The target was a response regulator transcription factor from Rubrobacteraceae: MSRGVLSARELEILLLAARGLSNRKIGEKLHLAEATVRRHLANTYSKMDVSSRAEATRMALQEDWITVSDVTEER

The starting binder was a nanobody, numbered sequentially: EVQLQASGGGLVQAGGSLRLSCAASRSLSDLLIMGWYRQAPGKQRELVASIYRLGSTNYPDSVKGRFAISRDNAENTVYLQMNSLKPEDTAVYYCNTLDSDLREFWGQGTQVTVSS

This is the structural model for those sequences.
Amino acid sequence: MSRGVLSARELEILLLAARGLSNRKIGEKLHLAEATVRRHLANTYSKMDVSSRAEATRMALQEDWITVSDVTEER
Amino acid sequence: EVQLQASGGGLVQAGGSLRLSCAASRSLSDLLIMGWYRQAPGKQRELVASIYRLGSTNYPDSVKGRFAISRDNAENTVYLQMNSLKPEDTAVYYCNTLDSDLREFWGQGTQVTVSS
């Protein structure tokens, strides 16, 4: 239905979250304030009609937006 | 780094069609997502189509059913087919990508003008 479309930046932040980085660590990596990361993720979850990081990760994998290899890469 | 070259814009009457091309300097298999964005004067840039590395596509409601993103992996090129164009589709269109190292790259814009 009106499920949102993820931008490249939103996908980037989602992938880092799926890898397990905290919002603070994501902000450090991308040079964003932690509050900005939190807002991006909340908007992304809303676009995906999910309510958690785990649900978002599962959906992104099911939709082939990302792969298991993308999620398991550590850095 | 990835260089993107967008082309195919032009002037077209309402109801018409255009196809935009975005040629990438690297294999599309190295890119996580390719997207088309547009920006009209005085408006924020908005995403109008995306295609993920594995082939899934997404569109906002404003263009769904009228725009189609596709790709040719042999030519390292992504296309945006725009049908049933309306004056409100008038904008500069940009392609964008996120590579596998999570680096974002933008192409130069191509102007699309839809006259009534």

All structures were computer models, and all binding effects were predicted from their interfaces rather than measured.

## Round 1

Replacing the binder's Tyr52 with Phe and Glu104 with Tyr sharply decreased predicted affinity. Tyr52 had packed against the target's Leu11 and Trp65, while Glu104 had only grazed its Ala8 and Arg9. The variant had no reliable pose, and neither replacement could be singled out.

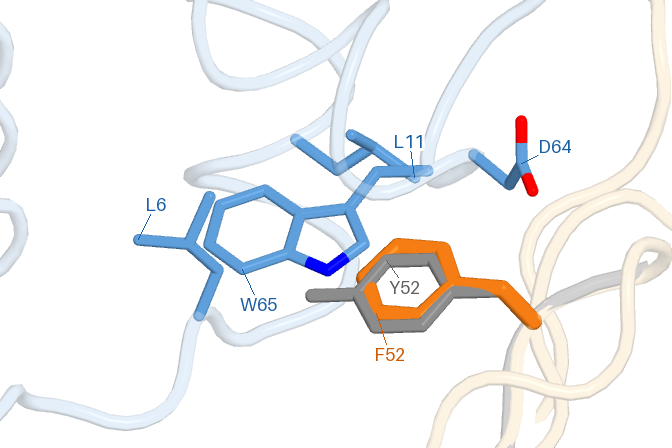
Tyr52 to Phe (old side chain gray, new orange) is overlaid on the earlier pose near target Leu11 and Trp65 (blue). Only one of the repeated predictions is pictured each time, with dashes for its possible hydrogen bonds; a bond that most other predictions lack is treated as absent in the text.

## Round 2

With Asn58 to His and Leu98 to Thr, the binder underperformed badly in silico and could not be placed confidently. Asn58 had rested on target Val5, and Leu98 on target Glu12. The shorter threonine may have offered too little packing surface.

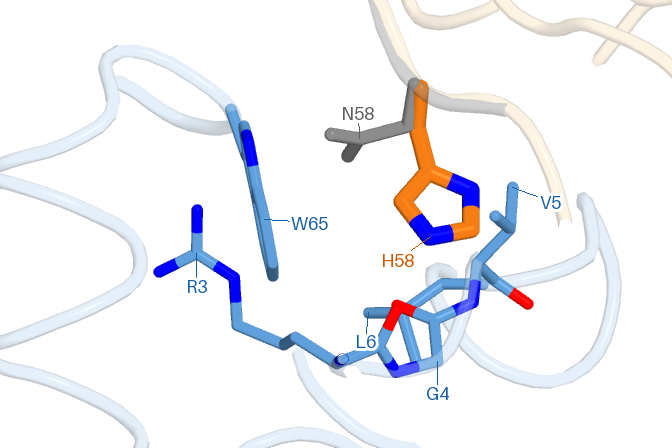
Asn58 to His is overlaid on the earlier pose near target Val5 and Trp65.

## Round 3

Asn58 to Arg and Tyr59 to Phe increased predicted affinity and gave a new baseline. Arg58 kept the contact with target Val5, extended it to Gly4 and Trp65, and formed a salt bridge with Glu63. Phe59 remained peripheral, so the long, charged arginine was the likelier contributor. Binder Ser50 gained a hydrogen bond to the target's Leu6 backbone, while Ser56 lost one to the Glu63 backbone.

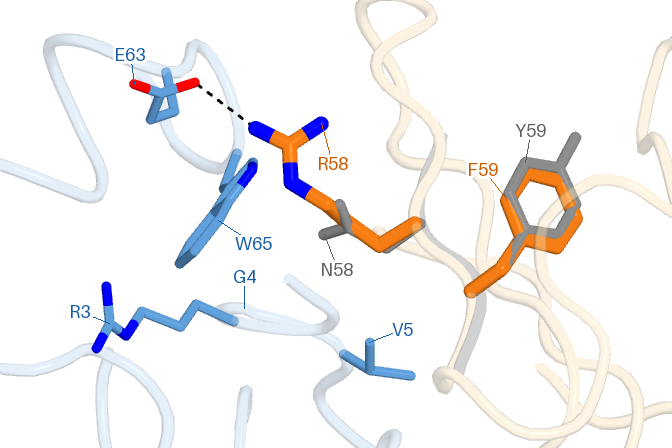
Asn58 to Arg and Tyr59 to Phe appear with target Val5, Glu63 and Trp65.

## Round 4

Predicted affinity fell steeply after Ser50 to Lys, Arg53 to Lys, Ser56 to Ala and Leu102 to Phe. No dependable pose emerged. The replacements put at risk Ser50's hydrogen bond, Arg53's salt bridge with target Asp70, and Leu102's packing on target Glu12 and Leu16.

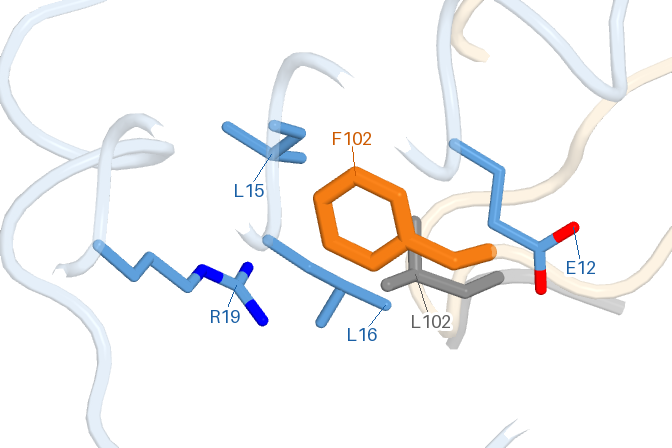
Leu102 to Phe is overlaid on the earlier pose near target Glu12 and Leu16.

## Round 5

Tyr52 to Phe, alone, greatly underperformed the baseline in silico and left the pose uncertain. In this baseline, Tyr52 hydrogen-bonded to the target's Gly4 backbone as well as packing on Leu11 and Trp65. Phenylalanine lacks only the hydroxyl, suggesting that the bond mattered in this setting.

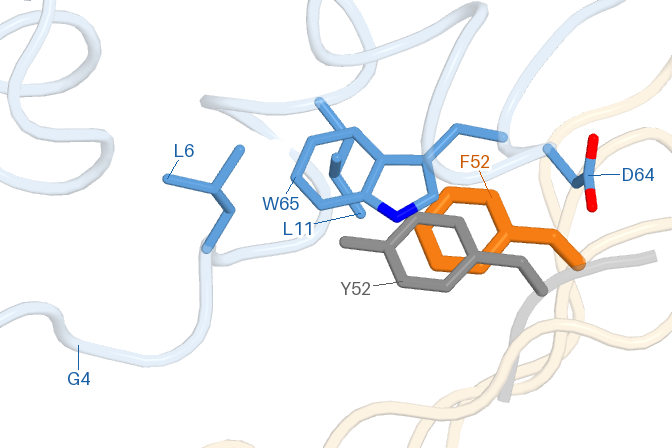
Tyr52 to Phe appears with target Gly4, Leu11 and Trp65.

## Round 6

Leu32 to Phe with Tyr52 to Met caused a large decrease in predicted affinity, with no convincing pose. Leu32 had only brushed target Leu11, Leu15 and Asp70. Methionine, though hydrophobic, supplied neither tyrosine's flat ring nor its hydroxyl.

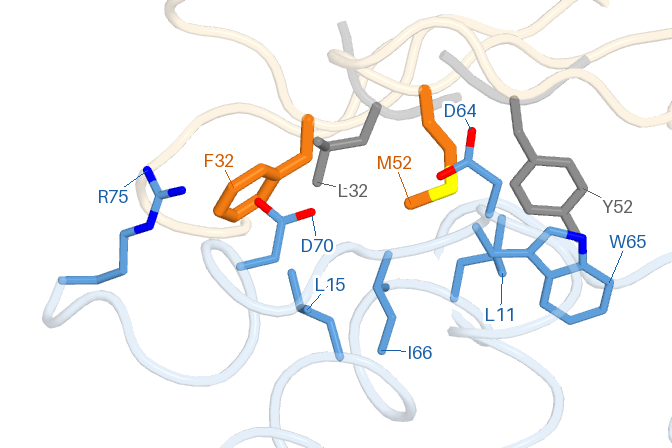
Leu32 to Phe and Tyr52 to Met appear with target Leu11, Leu15 and Trp65.

## Round 7

The variant carrying Ile33 to Ala and Tyr52 to Thr underperformed severely in silico and found no clear placement. Both original residues had packed on target Leu11, and Ile33 also on Ala8. Shrinking both probably left this hydrophobic patch poorly covered.

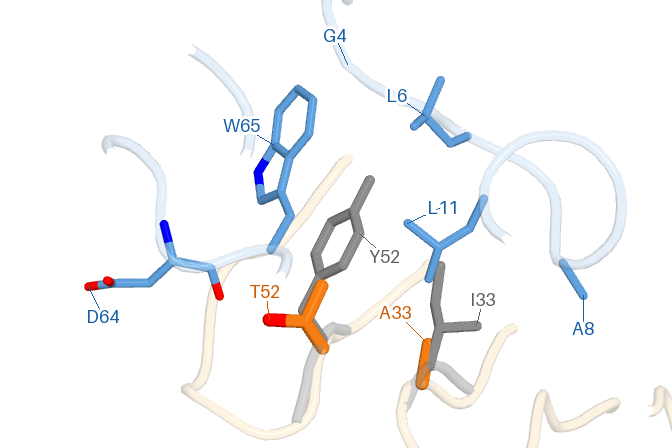
Ile33 to Ala and Tyr52 to Thr are overlaid on the earlier pose near target Ala8 and Leu11.

## Round 8

Ser50 to Trp, Ser56 to Lys and Thr97 to Ile sharply lowered predicted affinity, yielding no trustworthy pose. Ser56 and Thr97 had made only slight contact. Ser50 had lain within hydrogen-bonding distance of the target's Leu6 backbone, where tryptophan may have been too bulky.

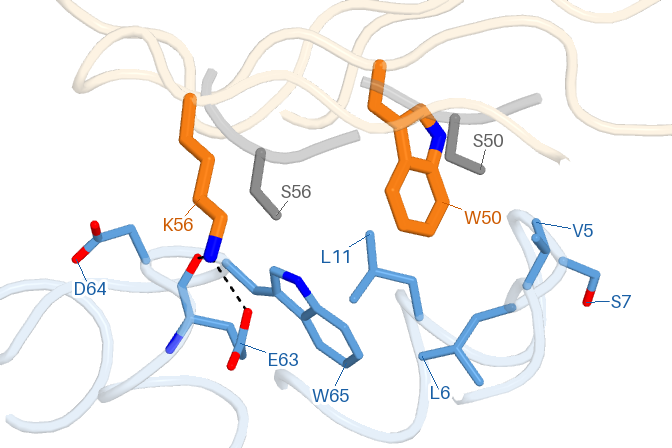
Ser50 to Trp and Ser56 to Lys appear with target Leu6, Glu63 and Trp65.

## Round 9

After Tyr52 to Arg, Arg53 to Tyr and Leu102 to Phe, predicted affinity decreased. The binder adopted a different pose: Arg52 formed a salt bridge with target Asp49, Tyr53 packed on target Ala42, Asn43 and Ser46, and Phe102 lay against target Tyr45 and neighboring residues. These contacts apparently did not make up for those left behind.

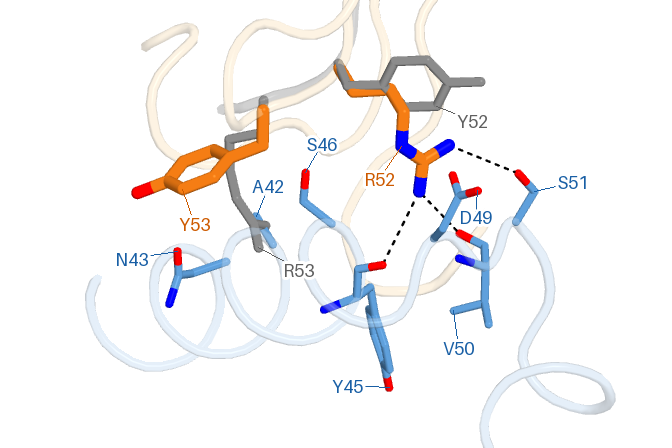
Tyr52 to Arg and Arg53 to Tyr appear near target Asn43 and Asp49, with the old binder overlaid on the new pose.

## Round 10

Tyr52 to Glu brought a steep drop in predicted affinity and no settled pose. A carboxylate was probably a poor substitute for a ring against target Leu11 and Trp65, especially with the target's acidic Asp64 nearby.

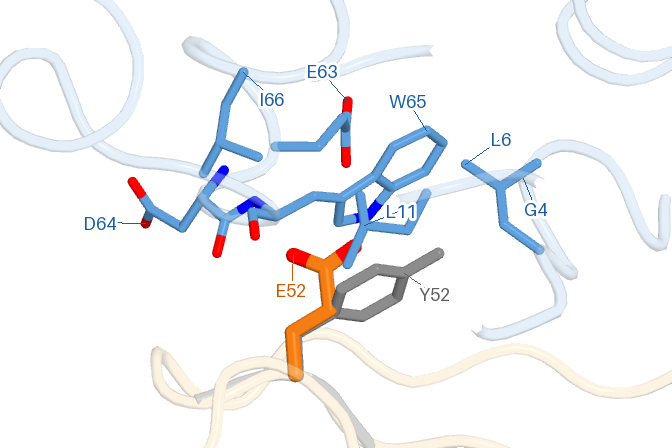
Tyr52 to Glu is overlaid on the earlier pose near target Leu11, Asp64 and Trp65.

## Round 11

Combining Leu32 to Ile, Tyr52 to Phe, Phe59 to Tyr and Glu104 to Arg underperformed heavily in silico. The pose was again unresolved. Glu104 had packed on target Ala8, but Tyr52 to Phe alone had already produced a large loss in this baseline.

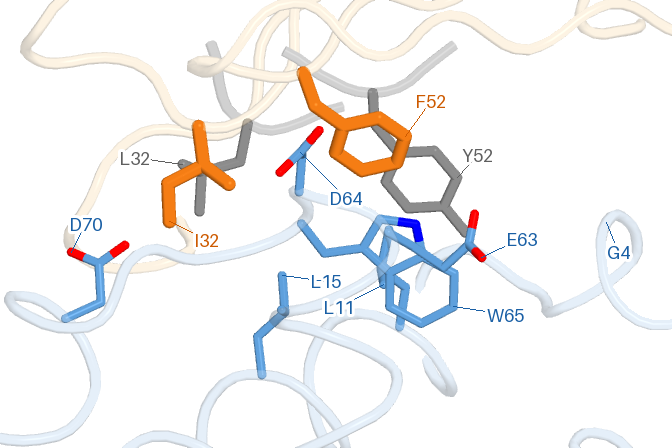
Tyr52 to Phe and Leu32 to Ile appear with target Gly4, Leu11 and Trp65.

## Round 12

Leu54 to Gln left predicted affinity essentially unchanged, and the baseline was retained. Leucine had packed on target Asp64 and Thr67, whereas glutamine kept only Asp64. This polar edge seemed not to require a hydrophobic partner.

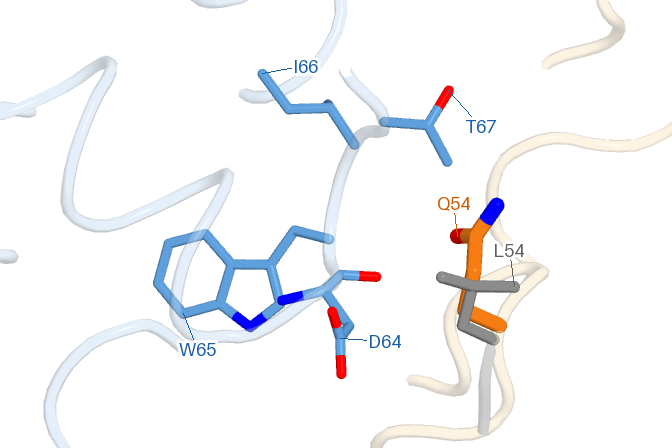
Leu54 to Gln appears with target Asp64 and Thr67.

## Round 13

Ser50 to Met, Arg53 to Lys, Arg58 to Asn and Leu102 to Phe greatly decreased predicted affinity, leaving no credible pose. Asparagine could not reproduce Arg58's salt bridge with target Glu63, and the other replacements all altered contacting residues, so the cause remained unclear.

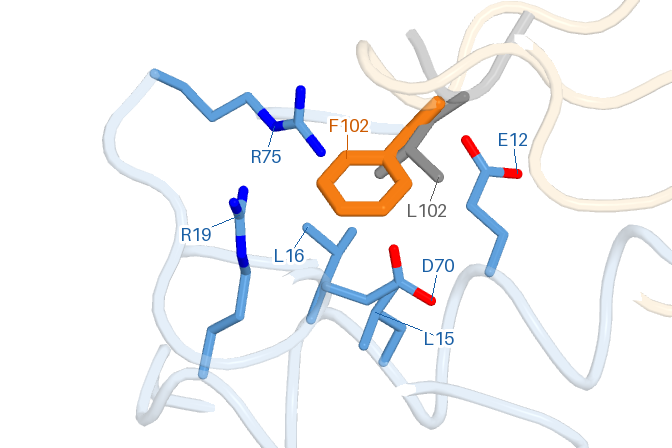
Leu102 to Phe appears with target Glu12, Leu15 and Leu16.

## Round 14

With Ser56 to Pro, Arg58 to Gln and Ser100 to Arg, the binder outperformed the baseline in silico and replaced it. Pro56 packed on target Asp64 and Trp65, where serine had made little contact. Gln58 gave up the salt bridge, but its amide hydrogen-bonded to the target's Gly4 and Leu6 backbone. Arg100 added a salt bridge with target Glu73. Meanwhile, binder Ser50 and Tyr52 lost their hydrogen bonds to Leu6 and Gly4, so Gln58 appeared to have taken over their role.

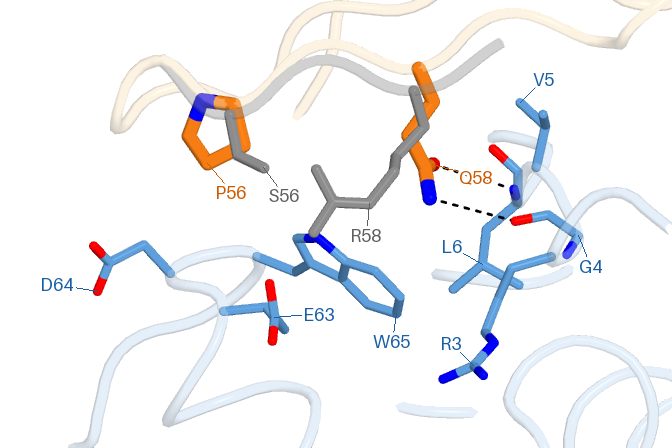
Arg58 to Gln and Ser56 to Pro appear with target Gly4, Leu6, Asp64 and Trp65.

## Round 15

Tyr52 to Trp cut predicted affinity sharply, and the model offered no firm pose. The larger indole may not have fitted where tyrosine had packed against target Leu11 and Trp65.

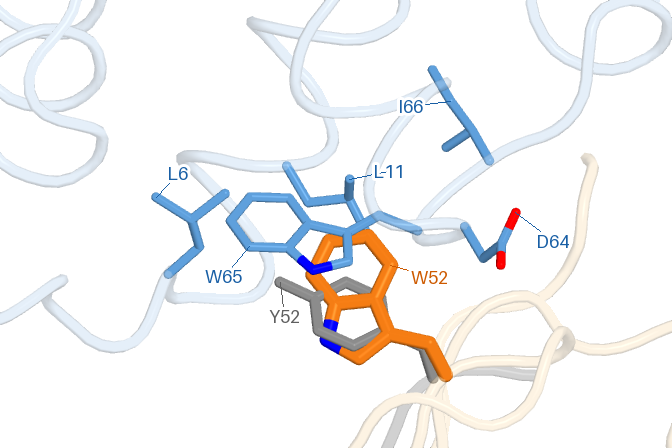
Tyr52 to Trp appears with target Leu11 and Trp65.

## Round 16

Tyr52 to Phe increased predicted affinity and entered the baseline. The ring kept its packing on target Leu11 and Trp65. Unlike in round 5, Tyr52 had no hydrogen bond to lose, which plausibly made its hydroxyl dispensable. Binder Gln58 gained packing on target Leu6 but lost its Gly4 bond and Trp65 contact.

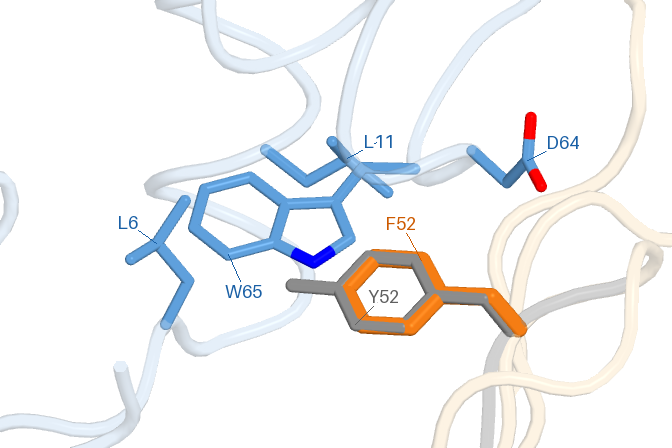
Tyr52 to Phe appears with target Leu6, Leu11 and Trp65.

## Round 17

Phe52 to Tyr, Pro56 to Ser, Gln58 to Lys and Arg100 to Ser together underperformed by a wide margin in silico. Tyr52 regained its bond to target Gly4, but Ser56 lost proline's packing and Lys58 lacked glutamine's bond to target Leu6. Binder Asp101 also lost a salt bridge with target Arg75. The variant matched the round 3 design except at position 58, where lysine did not form arginine's bridge to target Glu63.

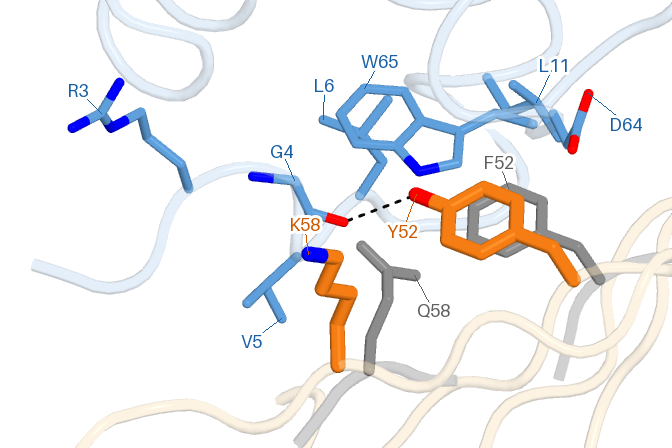
Phe52 to Tyr and Gln58 to Lys appear with target Gly4, Val5, Leu6 and Trp65.

## Round 18

Predicted affinity rose with Leu54 to Gln, Phe59 to Ile, Asp99 to Ala and Asp101 to Met, and all four were kept. Gln54 preserved packing on target Asp64 and Thr67, Ile59 stayed peripheral, and binder Pro60 picked up contact with target Val5. Neither Ala99 nor Met101 made steady contact, and the Arg75 salt bridge disappeared. The contacts did not clearly explain the gain, although removing two negative charges may have suited this acidic target surface.

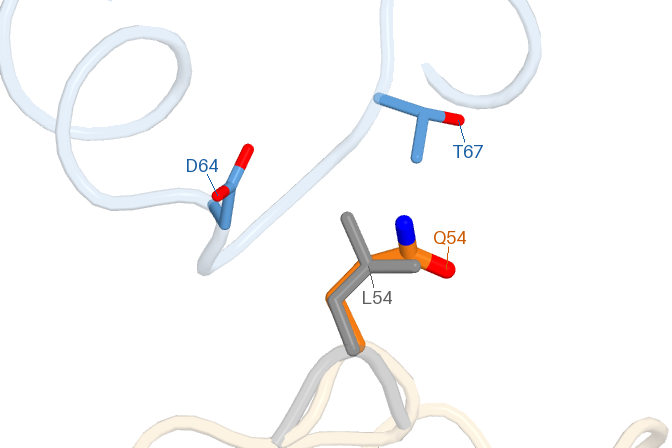
Leu54 to Gln appears with target Asp64 and Thr67.

## What the predictions favored

The round 18 design was the best overall, with a confidently modelled interface, and far outperformed the starting nanobody in silico: EVQLQASGGGLVQAGGSLRLSCAASRSLSDLLIMGWYRQAPGKQRELVASIFRQGPTQIPDSVKGRFAISRDNAENTVYLQMNSLKPEDTAVYYCNTLARMLREFWGQGTQVTVSS

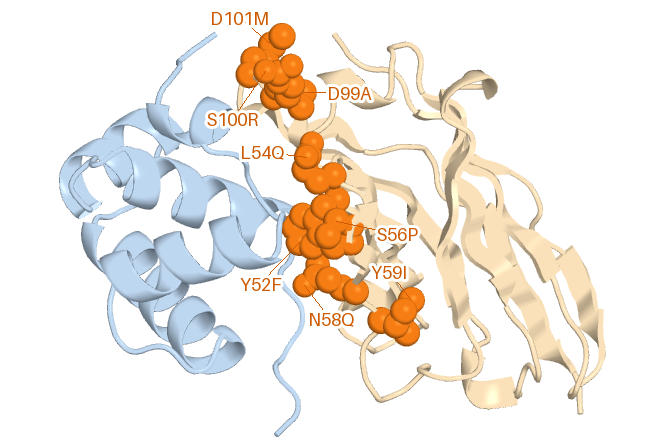
The final complex shows the target in pale blue and the binder in pale orange, with side chains that differ from the start as orange spheres.

The predictions favored hydrophobic cover for the target's Ala8, Leu11 and Trp65, supplied by binder Ile33 and a six-membered aromatic ring at position 52. Tyrosine was preferred there when it bonded to target Gly4, and phenylalanine once the round 14 replacements were present. Binder Leu98 and Leu102 extended the packing to target Glu12 and Leu16.

Around this core, the best design placed Gln58 and Tyr37 against the target's Leu6 and Ala8 backbone, Pro56 against its Asp64, and Arg53 in a salt bridge with its Asp70. Position 54 accepted leucine or glutamine.

The predictions argued against tryptophan or nonaromatic residues at position 52. Larger residues at 50, Lys53 and Phe102 also accompanied losses, though only in combination with other replacements.